The target is the addiction module antidote protein.

Target sequence: METTRFDIADYLDSEEMIAEYLNTVLEDGDSSDLIVAIGHIAKSIGMTKIAEKTGMSRPSLYKALSDGAKPQFGTIMKVLKAIGGQIKVKPMSA

Starting antibody Fv, numbered sequentially along its heavy (HC) and light (LC) chains: VH: QVQLVQSGAEVKKPGASVKVSCKAFGYTFTFHFIHWVRQAPGQGLEWVGWILPHKGRTRYAQKFQGRVTMTRDTSISTAYMELSRLRSDDTAVYYCARGSYYLPSTFVSWGQGTMVTVSS VL: DIQMTQSPSSVSASVGDRVTIACQASQYVSSELNWYQQRPGKAPQLLIYKASRLKSGVPSRFSGSGSGTDFTLTINSLQPEDFATYYCQQEEFQPLTFGGGTKLEIK

Backbone model:
């Protein structure tokens, strides 16, 4: 087997898998984890397509979704809608 | 709490096969990678491969290609590793390990290990 | 395959000491480097991921640093429970590969 770089984006090959990946990150991760996850999903769909859907330039989109970025919540909501995502709020048990 | 519980120790003769199970608790089994890692007595850690339970996709280290088969049963949240044509140098503790939800090759949870002894 | 070279292979130290363990990758792995602790007779446990991030619940006396090919695990003020074998592991490339381990023994 050749030495190959591993990229989770290559395994996000259905809307179901994307949704479950994102939900798991939201359940168990923090805000920086969410930014990284959205970036992988956007890469899987296509950064040019997401840029068009959000009205962002490609450089702005790449910057907003880079590891360690702190984009505004409005930017995150635009990207989530562009990837076909929806946020639902559940009460916390405690 | 995430927990991986493995099947019990096995003693096998050369040429036989072994199938080790790994039952998952405390997370959504179908979407997280399960890796298998082995450790011969007194030796270091060696990656065997992974399975992604959702569609049963697998990847194996070349050393094990053709001898290892990884499967899963999502209805009971259980992964399996079967190693065939066993040799004495396959004697090792075999661990299953879970990847994190966005860092799939970081082993955040480990099973307790299954000792497989291959001797004549 | 990416070879991971740990040094030293063993180290003797006393409670309260500071210990540094090195890990070198045979090629660039950016920050995709994890550290595990394995106590005798137990499964490995994750200490550090992404070279420098502590897993939740890991004591702050553990720290990781480095990027590229050269990485370091540091344990400040050793405790009795820290006497174990430590492994680095790269996750940038498959096959995933581990260092040979560093056994930390009580002096």
């Amino acid at each position: 087997m050749e030495t190959t770089r591993f990229d989770i984006a290559d395994y996000l090959d259905s809307e179901e898998m994307i949704a479950e990946y994102l939900n798991t990150v939201l359940e168990d991760g923090d805000s920086s984890d969410l930014i990284v996850a959205i970036g992988h999903i956007a890469k899987s769909i296509g950064m040019t397509k997401i840029a068009e859907k959000t009205g962002m330039s490609r450089p702005s989109l790449y910057k907003a979704l880079s590891d360690g970025a702190k984009p505004q919540f409005g930017t995150i909501m635009k990207v989530l809608k562009a990837i076909g995502g929806q946020i639902k709020v559940k009460p916390m048990s405690a | 709490q995430v927990q991986l519980v493995q099947s019990g120790a096995e003693v096998k003769k050369p040429g036989a096969s072994v199938k080790v199970s790994c039952k998952a608790f405390g997370y959504t089994f179908t979407f997280h990678f399960i890796h298998w890692v082995r450790q011969a007595p007194g030796q270091g850690l060696e990656w065997v491969g992974w399975i992604l339970p959702h569609k049963g996709r697998t990847r194996y280290a070349q050393k094990f290609q053709g001898r290892v088969t990884m499967t899963r049963d999502t209805s009971i949240s259980t992964a399996y590793m079967e190693l065939s044509r066993l040799r004495s140098d396959d004697t090792a503790v075999y661990y299953c390990a879970r990847g994190s939800y966005y860092l799939p090759s970081t082993f955040v949870s480990w099973g307790q290990g299954t000792m497989v002894t291959v001797s004549s | 395959d990416i070879q991971m070279t740990q040094s030293p292979s063993s180290v003797s130290a006393s409670v309260g000491d500071r210990v540094t363990i090195a890990c070198q990758a045979s090629q660039y792995v950016s920050s995709e480097l994890n550290w595990y602790q394995q106590r005798p007779g137990k499964a490995p446990q994750l200490l550090i991921y992404k070279a420098s991030r502590l897993k939740s619940g890991v004591p702050s006396r553990f720290s990781g640093s480095g990027s590229g090919t050269d990485f370091t695990l540091t344990i400040n003020s050793l405790q009795p429970e820290d006497f174990a074998t430590y492994y680095c592991q790269q996750e940038e490339f498959q096959p995933l590969t581990f260092g040979g381990g560093t056994k930390l023994e009580i002096k």

All structures and binding changes here are computed predictions, not lab measurements.

Step 1 is LC F93Y, in CDR-L3, where the phenylalanine lies against the target's Thr3, Thr4 and Arg5. The predicted change in binding is essentially none. Tyrosine touches the same residues, so its hydroxyl seems to add little, and the starting design remains the incumbent.

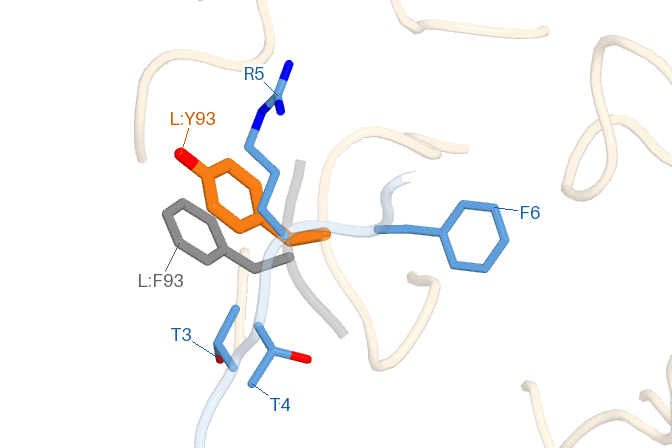
LC F93Y beside target Thr3 to Phe6, with the old side chain gray, the new one orange and target residues blue. Only one of the repeated predictions is pictured each time, with dashes for its possible hydrogen bonds; a bond that most other predictions lack is treated as absent in the text.

Step 2 is HC F31N + LC F93Y, adding a mutation in CDR-H1, where HC Phe31 touches target Met17 and Glu20. For predicted binding, the pair is inconsequential and is set aside. Asparagine reaches only Glu20, suggesting that the Met17 contact is dispensable here.

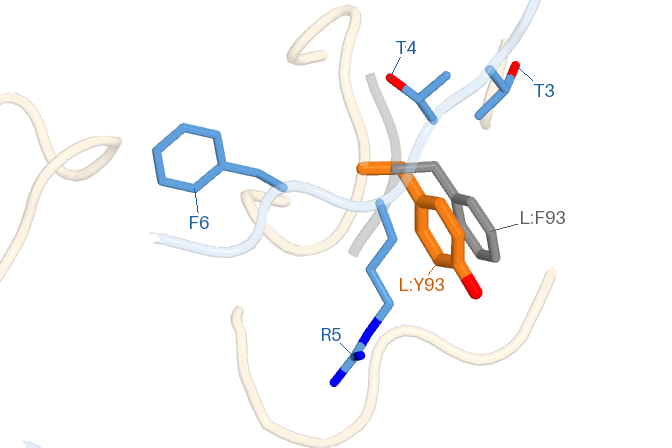
LC F93Y with target Thr3, Thr4, Arg5 and Phe6.

Step 3, LC F93N + Q94V, replaces that same CDR-L3 ring and the neighboring glutamine, which touches target Phe6 and pairs backbones with Thr4. The modelled interface is plausibly less stable, so the incumbent stays. The variant cannot be placed reliably on the target, leaving no contacts to explain why.

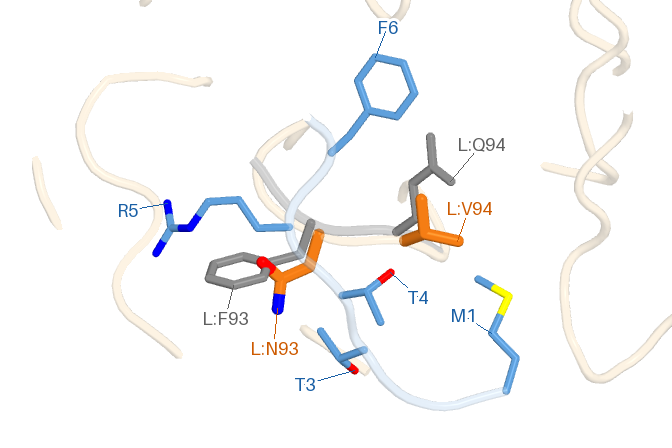
LC F93N + Q94V laid onto the earlier design's pose, near target Met1 and Thr3 to Phe6.

Step 4 is HC Y102R + LC P95W. The CDR-H3 tyrosine touches target Val25 and hydrogen-bonds to Asp33, while the CDR-L3 proline rests on Met1. Relative to the incumbent, predicted association is about the same, and neither mutation is kept. Arginine forms a salt bridge with Asp33, but tryptophan finds no steady partner, and HC Trp47 and Arg59 let go of target Met1. Gains and losses may cancel.

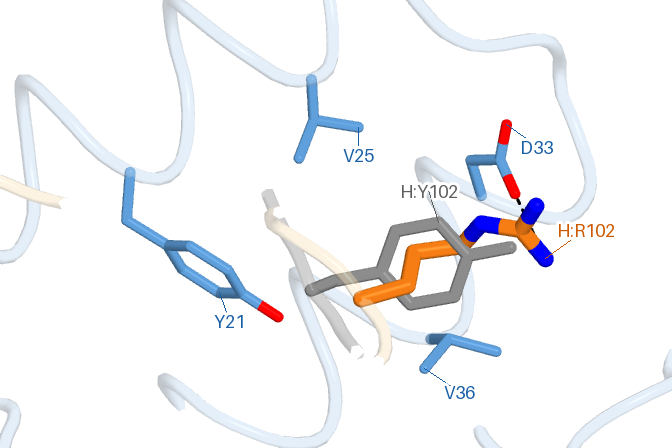
HC Y102R with target Tyr21, Val25, Asp33 and Val36.

Step 5, HC Y102W + S105G, changes the same tyrosine and a CDR-H3 serine that grazes target Phe6. The variant shows improved predicted binding and becomes the incumbent. Tryptophan spreads across target Tyr21, Thr24, Val25, Asp28, Gly29 and Asp33, while HC His35, HC Trp50 and LC Leu96 close around target Phe6. Either the broader ring or a loop freed by glycine could be responsible.

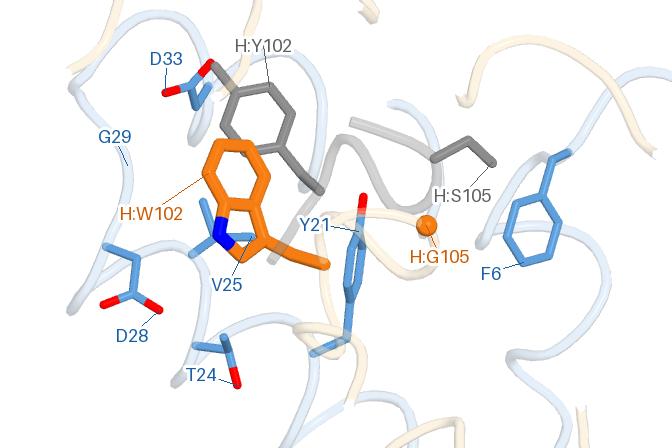
HC Y102W + S105G with target residues including Phe6, Val25 and Asp33.

Step 6 is HC Y101L, at a CDR-H3 tyrosine that now touches target Ile8, Leu12, Met17, Glu20 and Tyr21. The sequence containing it is predicted to bind more tightly, and it is carried forward. Leucine keeps all those contacts except Leu12. A smaller, branched side chain probably fits this largely hydrophobic helical surface more comfortably.

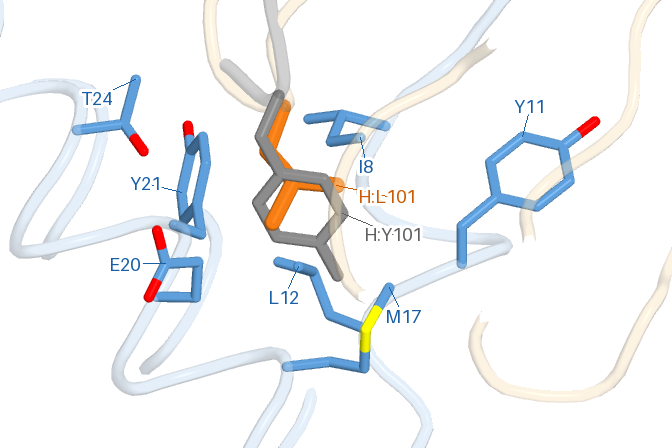
HC Y101L among target residues including Ile8, Met17, Glu20 and Tyr21.

Step 7, HC S100D + L101Y, reverts that leucine and replaces the adjacent serine, which brushes target Thr24. Predicted binding decreases, so the incumbent stands. Aspartate makes no steady contact, and tyrosine shifts to target Tyr21 and Val25. Losing leucine may be explanation enough, though extra negative charge near an acidic helix could contribute.

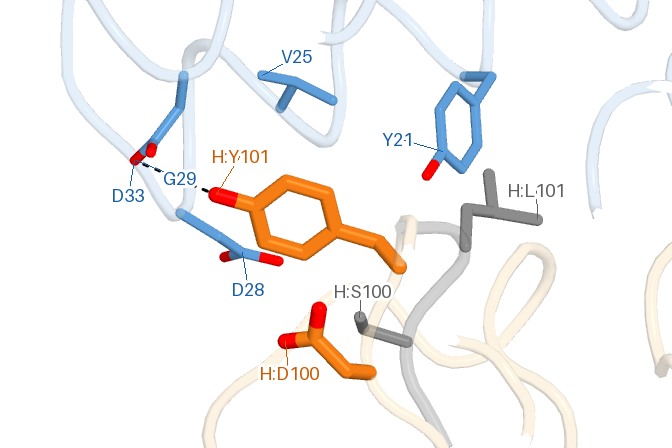
HC S100D + L101Y near target Tyr21, Val25 and Asp28, with the old binder laid onto the new pose.

Step 8, LC L96F, enlarges a CDR-L3 leucine that touches target Phe6. For computed binding, the mutation makes little difference and is not kept. Phenylalanine meets the same target ring, so either hydrophobic side chain appears to serve.

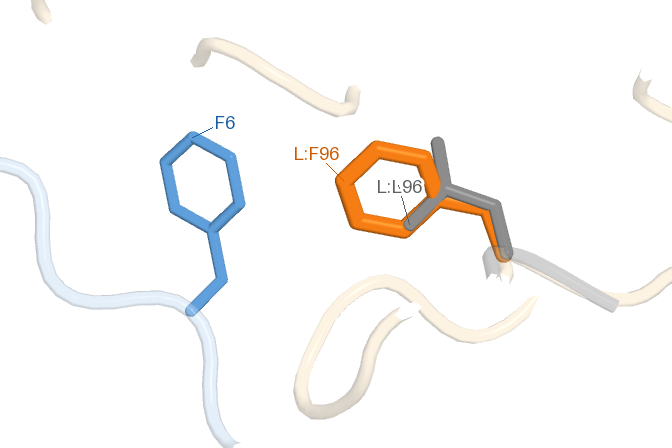
LC L96F beside target Phe6.

Step 9 is LC E92V. This CDR-L3 glutamate forms a salt bridge with target Arg5 and a backbone hydrogen bond with Phe6. The modelled interface is plausibly as stable as before, and the incumbent stays. Valine loses the bridge but keeps the backbone bond, suggesting that the charge pair is optional.

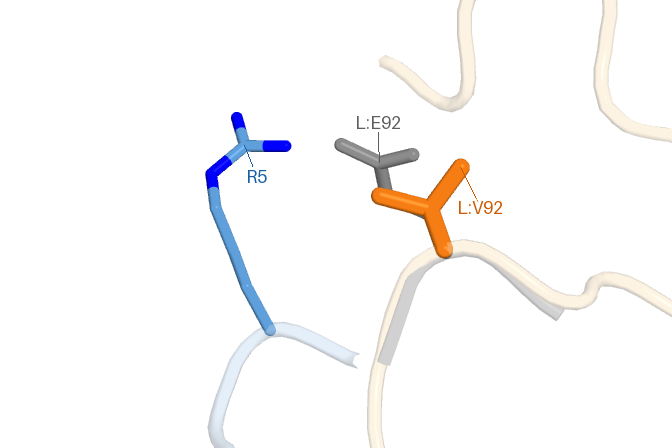
LC E92V beside target Arg5.

Step 10, HC H54D + W102Y, changes a CDR-H2 histidine on target Met17 and the tryptophan covering Thr24, Val25, Asp28, Gly29 and Asp33. The pair strengthens the predicted association and gives a new incumbent. Tyrosine covers the same patch and regains its hydrogen bond to Asp33, while aspartate keeps the Met17 contact despite sitting near the like-charged target Asp13. The hydrogen bond may explain the gain, but neither mutation is tested alone.

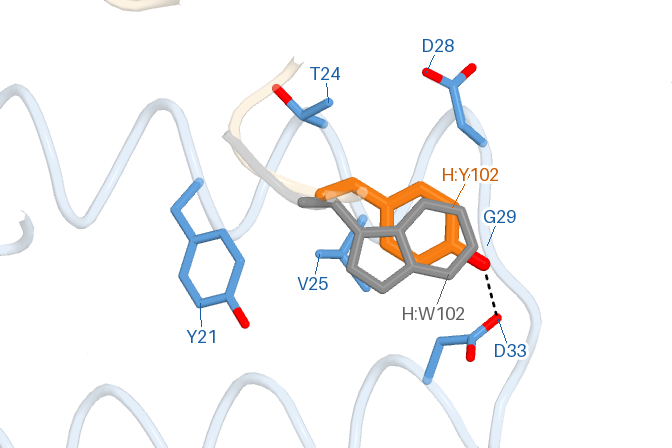
HC W102Y with target residues including Thr24, Val25, Asp28 and Asp33.

Step 11, HC D54Y + L101A, replaces that aspartate and the leucine nestled among target Ile8, Met17, Glu20 and Tyr21. The variant shows reduced predicted binding and is dropped. Tyrosine hydrogen-bonds to target Ser14 but leaves Met17, and alanine reaches only Tyr21, probably too short to fill leucine's space.

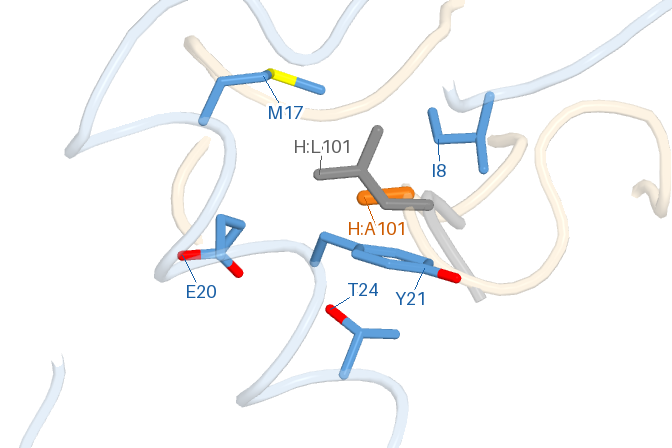
HC L101A with target Ile8, Met17, Glu20, Tyr21 and Thr24.

Step 12, LC E92W + F93Y, revisits the salt bridge to target Arg5 and the ring along Thr3 to Arg5. This sequence is expected to bind about as tightly as the incumbent, which stays. Tryptophan lies against Arg5 and preserves the backbone bond to Phe6, while tyrosine keeps the ring's contacts. Again, backbone pairing seems to matter more than charge.

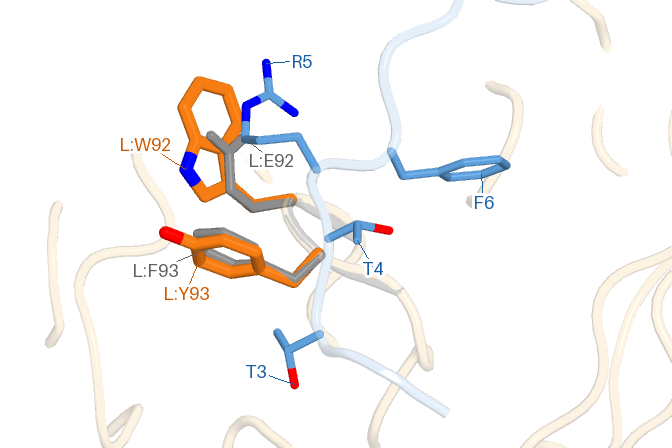
LC E92W + F93Y along target Thr3 to Phe6.

Step 13 is HC F33H + LC F93N. The CDR-H1 phenylalanine touches target Phe6, Ile8 and Tyr11, and the LC one covers Thr3 to Arg5. Predicted binding falls, and both mutations are discarded. Histidine retains only Tyr11 and asparagine merely skims the target, so lost packing at either site could be the cause.

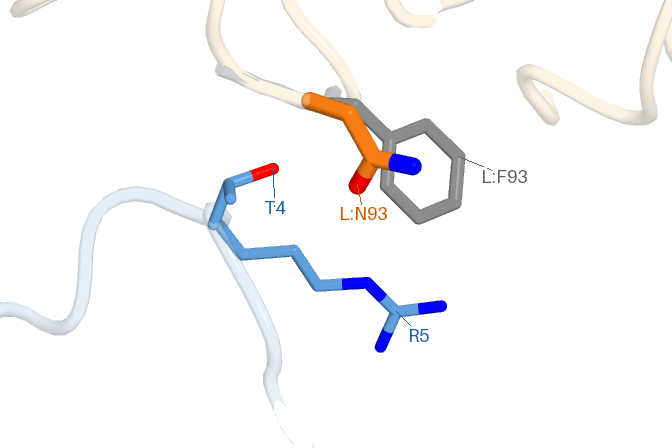
LC F93N near target Thr4 and Arg5, with the old binder laid onto the new pose.

Step 14, HC R57Q + P104G, alters a CDR-H2 arginine at the fringe of target Asp10 and Tyr11, and a CDR-H3 proline against Phe6 and Ile8. For predicted binding, the pair is harmful and is left behind. Glutamine has no steady contact, and glycine only grazes Phe6. Removing proline likely costs both packing and loop rigidity.

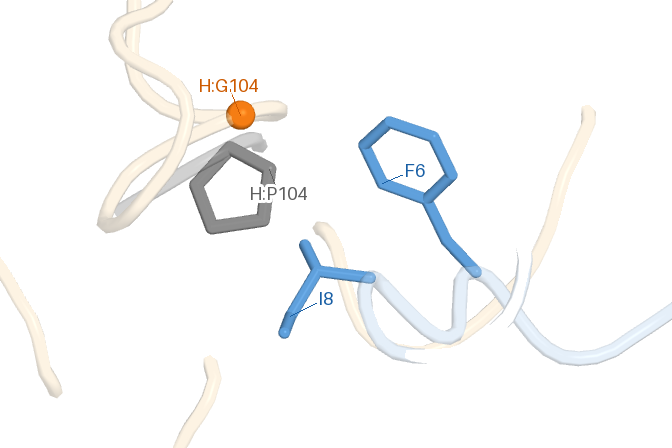
HC P104G beside target Phe6 and Ile8.

Step 15, HC L52A + Y102S, shrinks a CDR-H2 leucine on target Tyr11 and Met17, and the tyrosine bonded to Asp33. The modelled interface is far less stable, so the incumbent holds. Alanine loses steady contact, serine keeps only Thr24 and Val25, and HC His32 releases target Glu20 and Thr24. Stripping two patches at once probably explains the size of the drop.

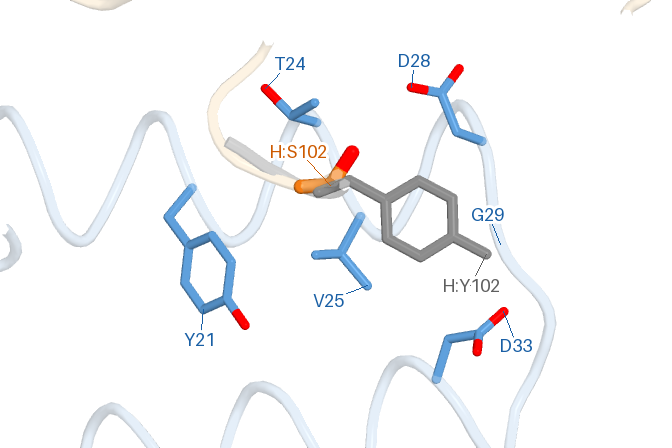
HC Y102S with target residues including Thr24, Val25 and Asp33.

Step 16 tries LC F93Y on the current incumbent, where the ring still covers target Thr3 to Arg5. It leaves the predicted association about the same and is not adopted. The contacts persist, suggesting that the two rings are interchangeable.

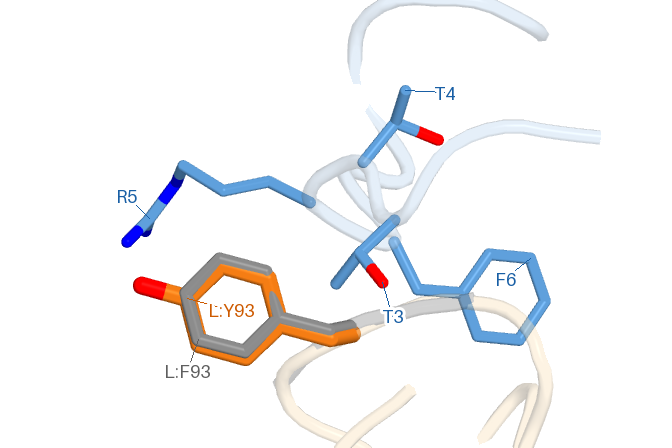
LC F93Y against target Thr3 to Phe6.

Step 17, HC S100R + LC F93D, puts charges in place of the serine near target Thr24 and that same ring. The variant shows weaker predicted binding and is passed over. Arginine forms salt bridges with target Glu27 and Asp28, but aspartate hardly reaches Thr3 to Arg5, and CDR-H1 loses contacts. The new bridges apparently cannot repay the lost packing.

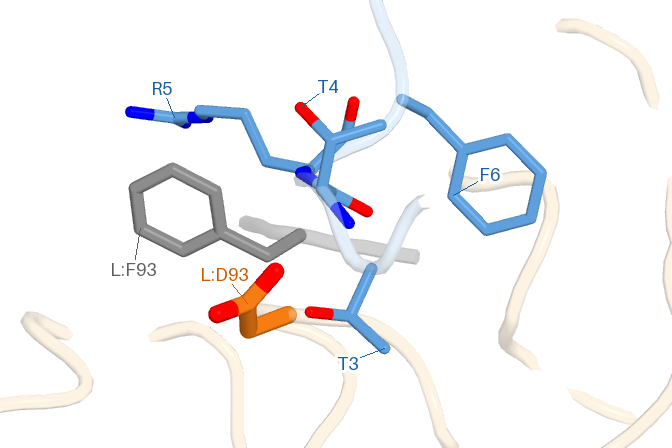
LC F93D with target Thr3, Thr4, Arg5 and Phe6.

Step 18, HC F31R + LC E92D, changes the phenylalanine on target Glu16, Met17 and Glu20, and the glutamate paired with Arg5. This sequence is predicted to bind more loosely, and the incumbent remains. Both new residues keep the old partners, so their contacts do not explain the result, although HC His32 does lose target Thr24.

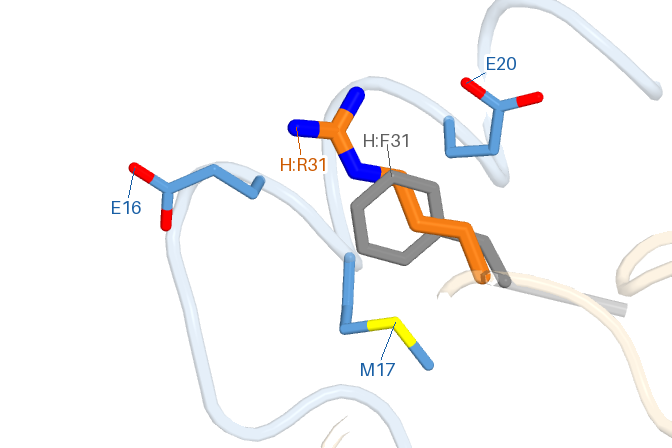
HC F31R with target Glu16, Met17 and Glu20.

The best design overall comes from step 10 and carries HC H54D + Y101L + S105G, with HC Tyr102 restored. Its interface is confidently modelled, and its predicted binding is far better than the start's.

Final sequence: VH: QVQLVQSGAEVKKPGASVKVSCKAFGYTFTFHFIHWVRQAPGQGLEWVGWILPDKGRTRYAQKFQGRVTMTRDTSISTAYMELSRLRSDDTAVYYCARGSLYLPGTFVSWGQGTMVTVSS VL: DIQMTQSPSSVSASVGDRVTIACQASQYVSSELNWYQQRPGKAPQLLIYKASRLKSGVPSRFSGSGSGTDFTLTINSLQPEDFATYYCQQEEFQPLTFGGGTKLEIK

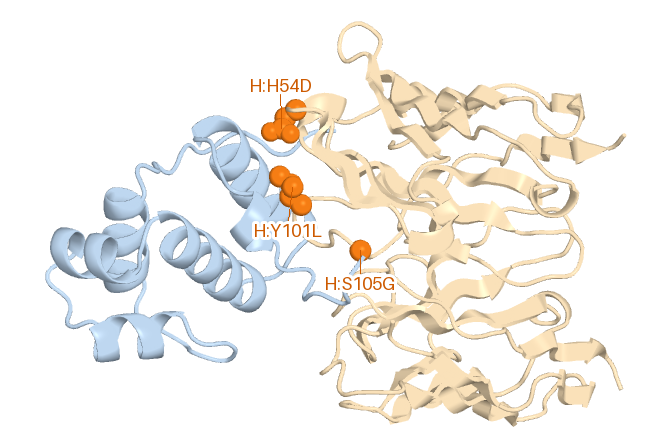
The final complex, with the target pale blue, the binder pale orange and side chains that differ from the start as orange spheres.

Against this target, the predictions favor hydrophobic cover for Phe6, Ile8, Tyr11 and Met17, supplied by HC Phe33, Trp50, Leu52 and Pro104. The clearest single preference is leucine over tyrosine at HC 101. At HC 102, they favor an aromatic ring spanning target Thr24 to Asp33, with tyrosine adding a hydrogen bond. HC Asp54 and Gly105 belong to improved pairs, but their own contributions are unknown.

Along the target's N-terminal stretch, the predictions favor phenylalanine or tyrosine at LC 93, flanked by backbone hydrogen bonds from LC 92 and 94, with LC 92 accepting varied side chains. Judging from paired mutations, they disfavor very small residues at HC 52, 101, 102 and 104, and polar replacements for the rings at HC 33 and LC 93 that surrender packing, even when salt bridges appear elsewhere.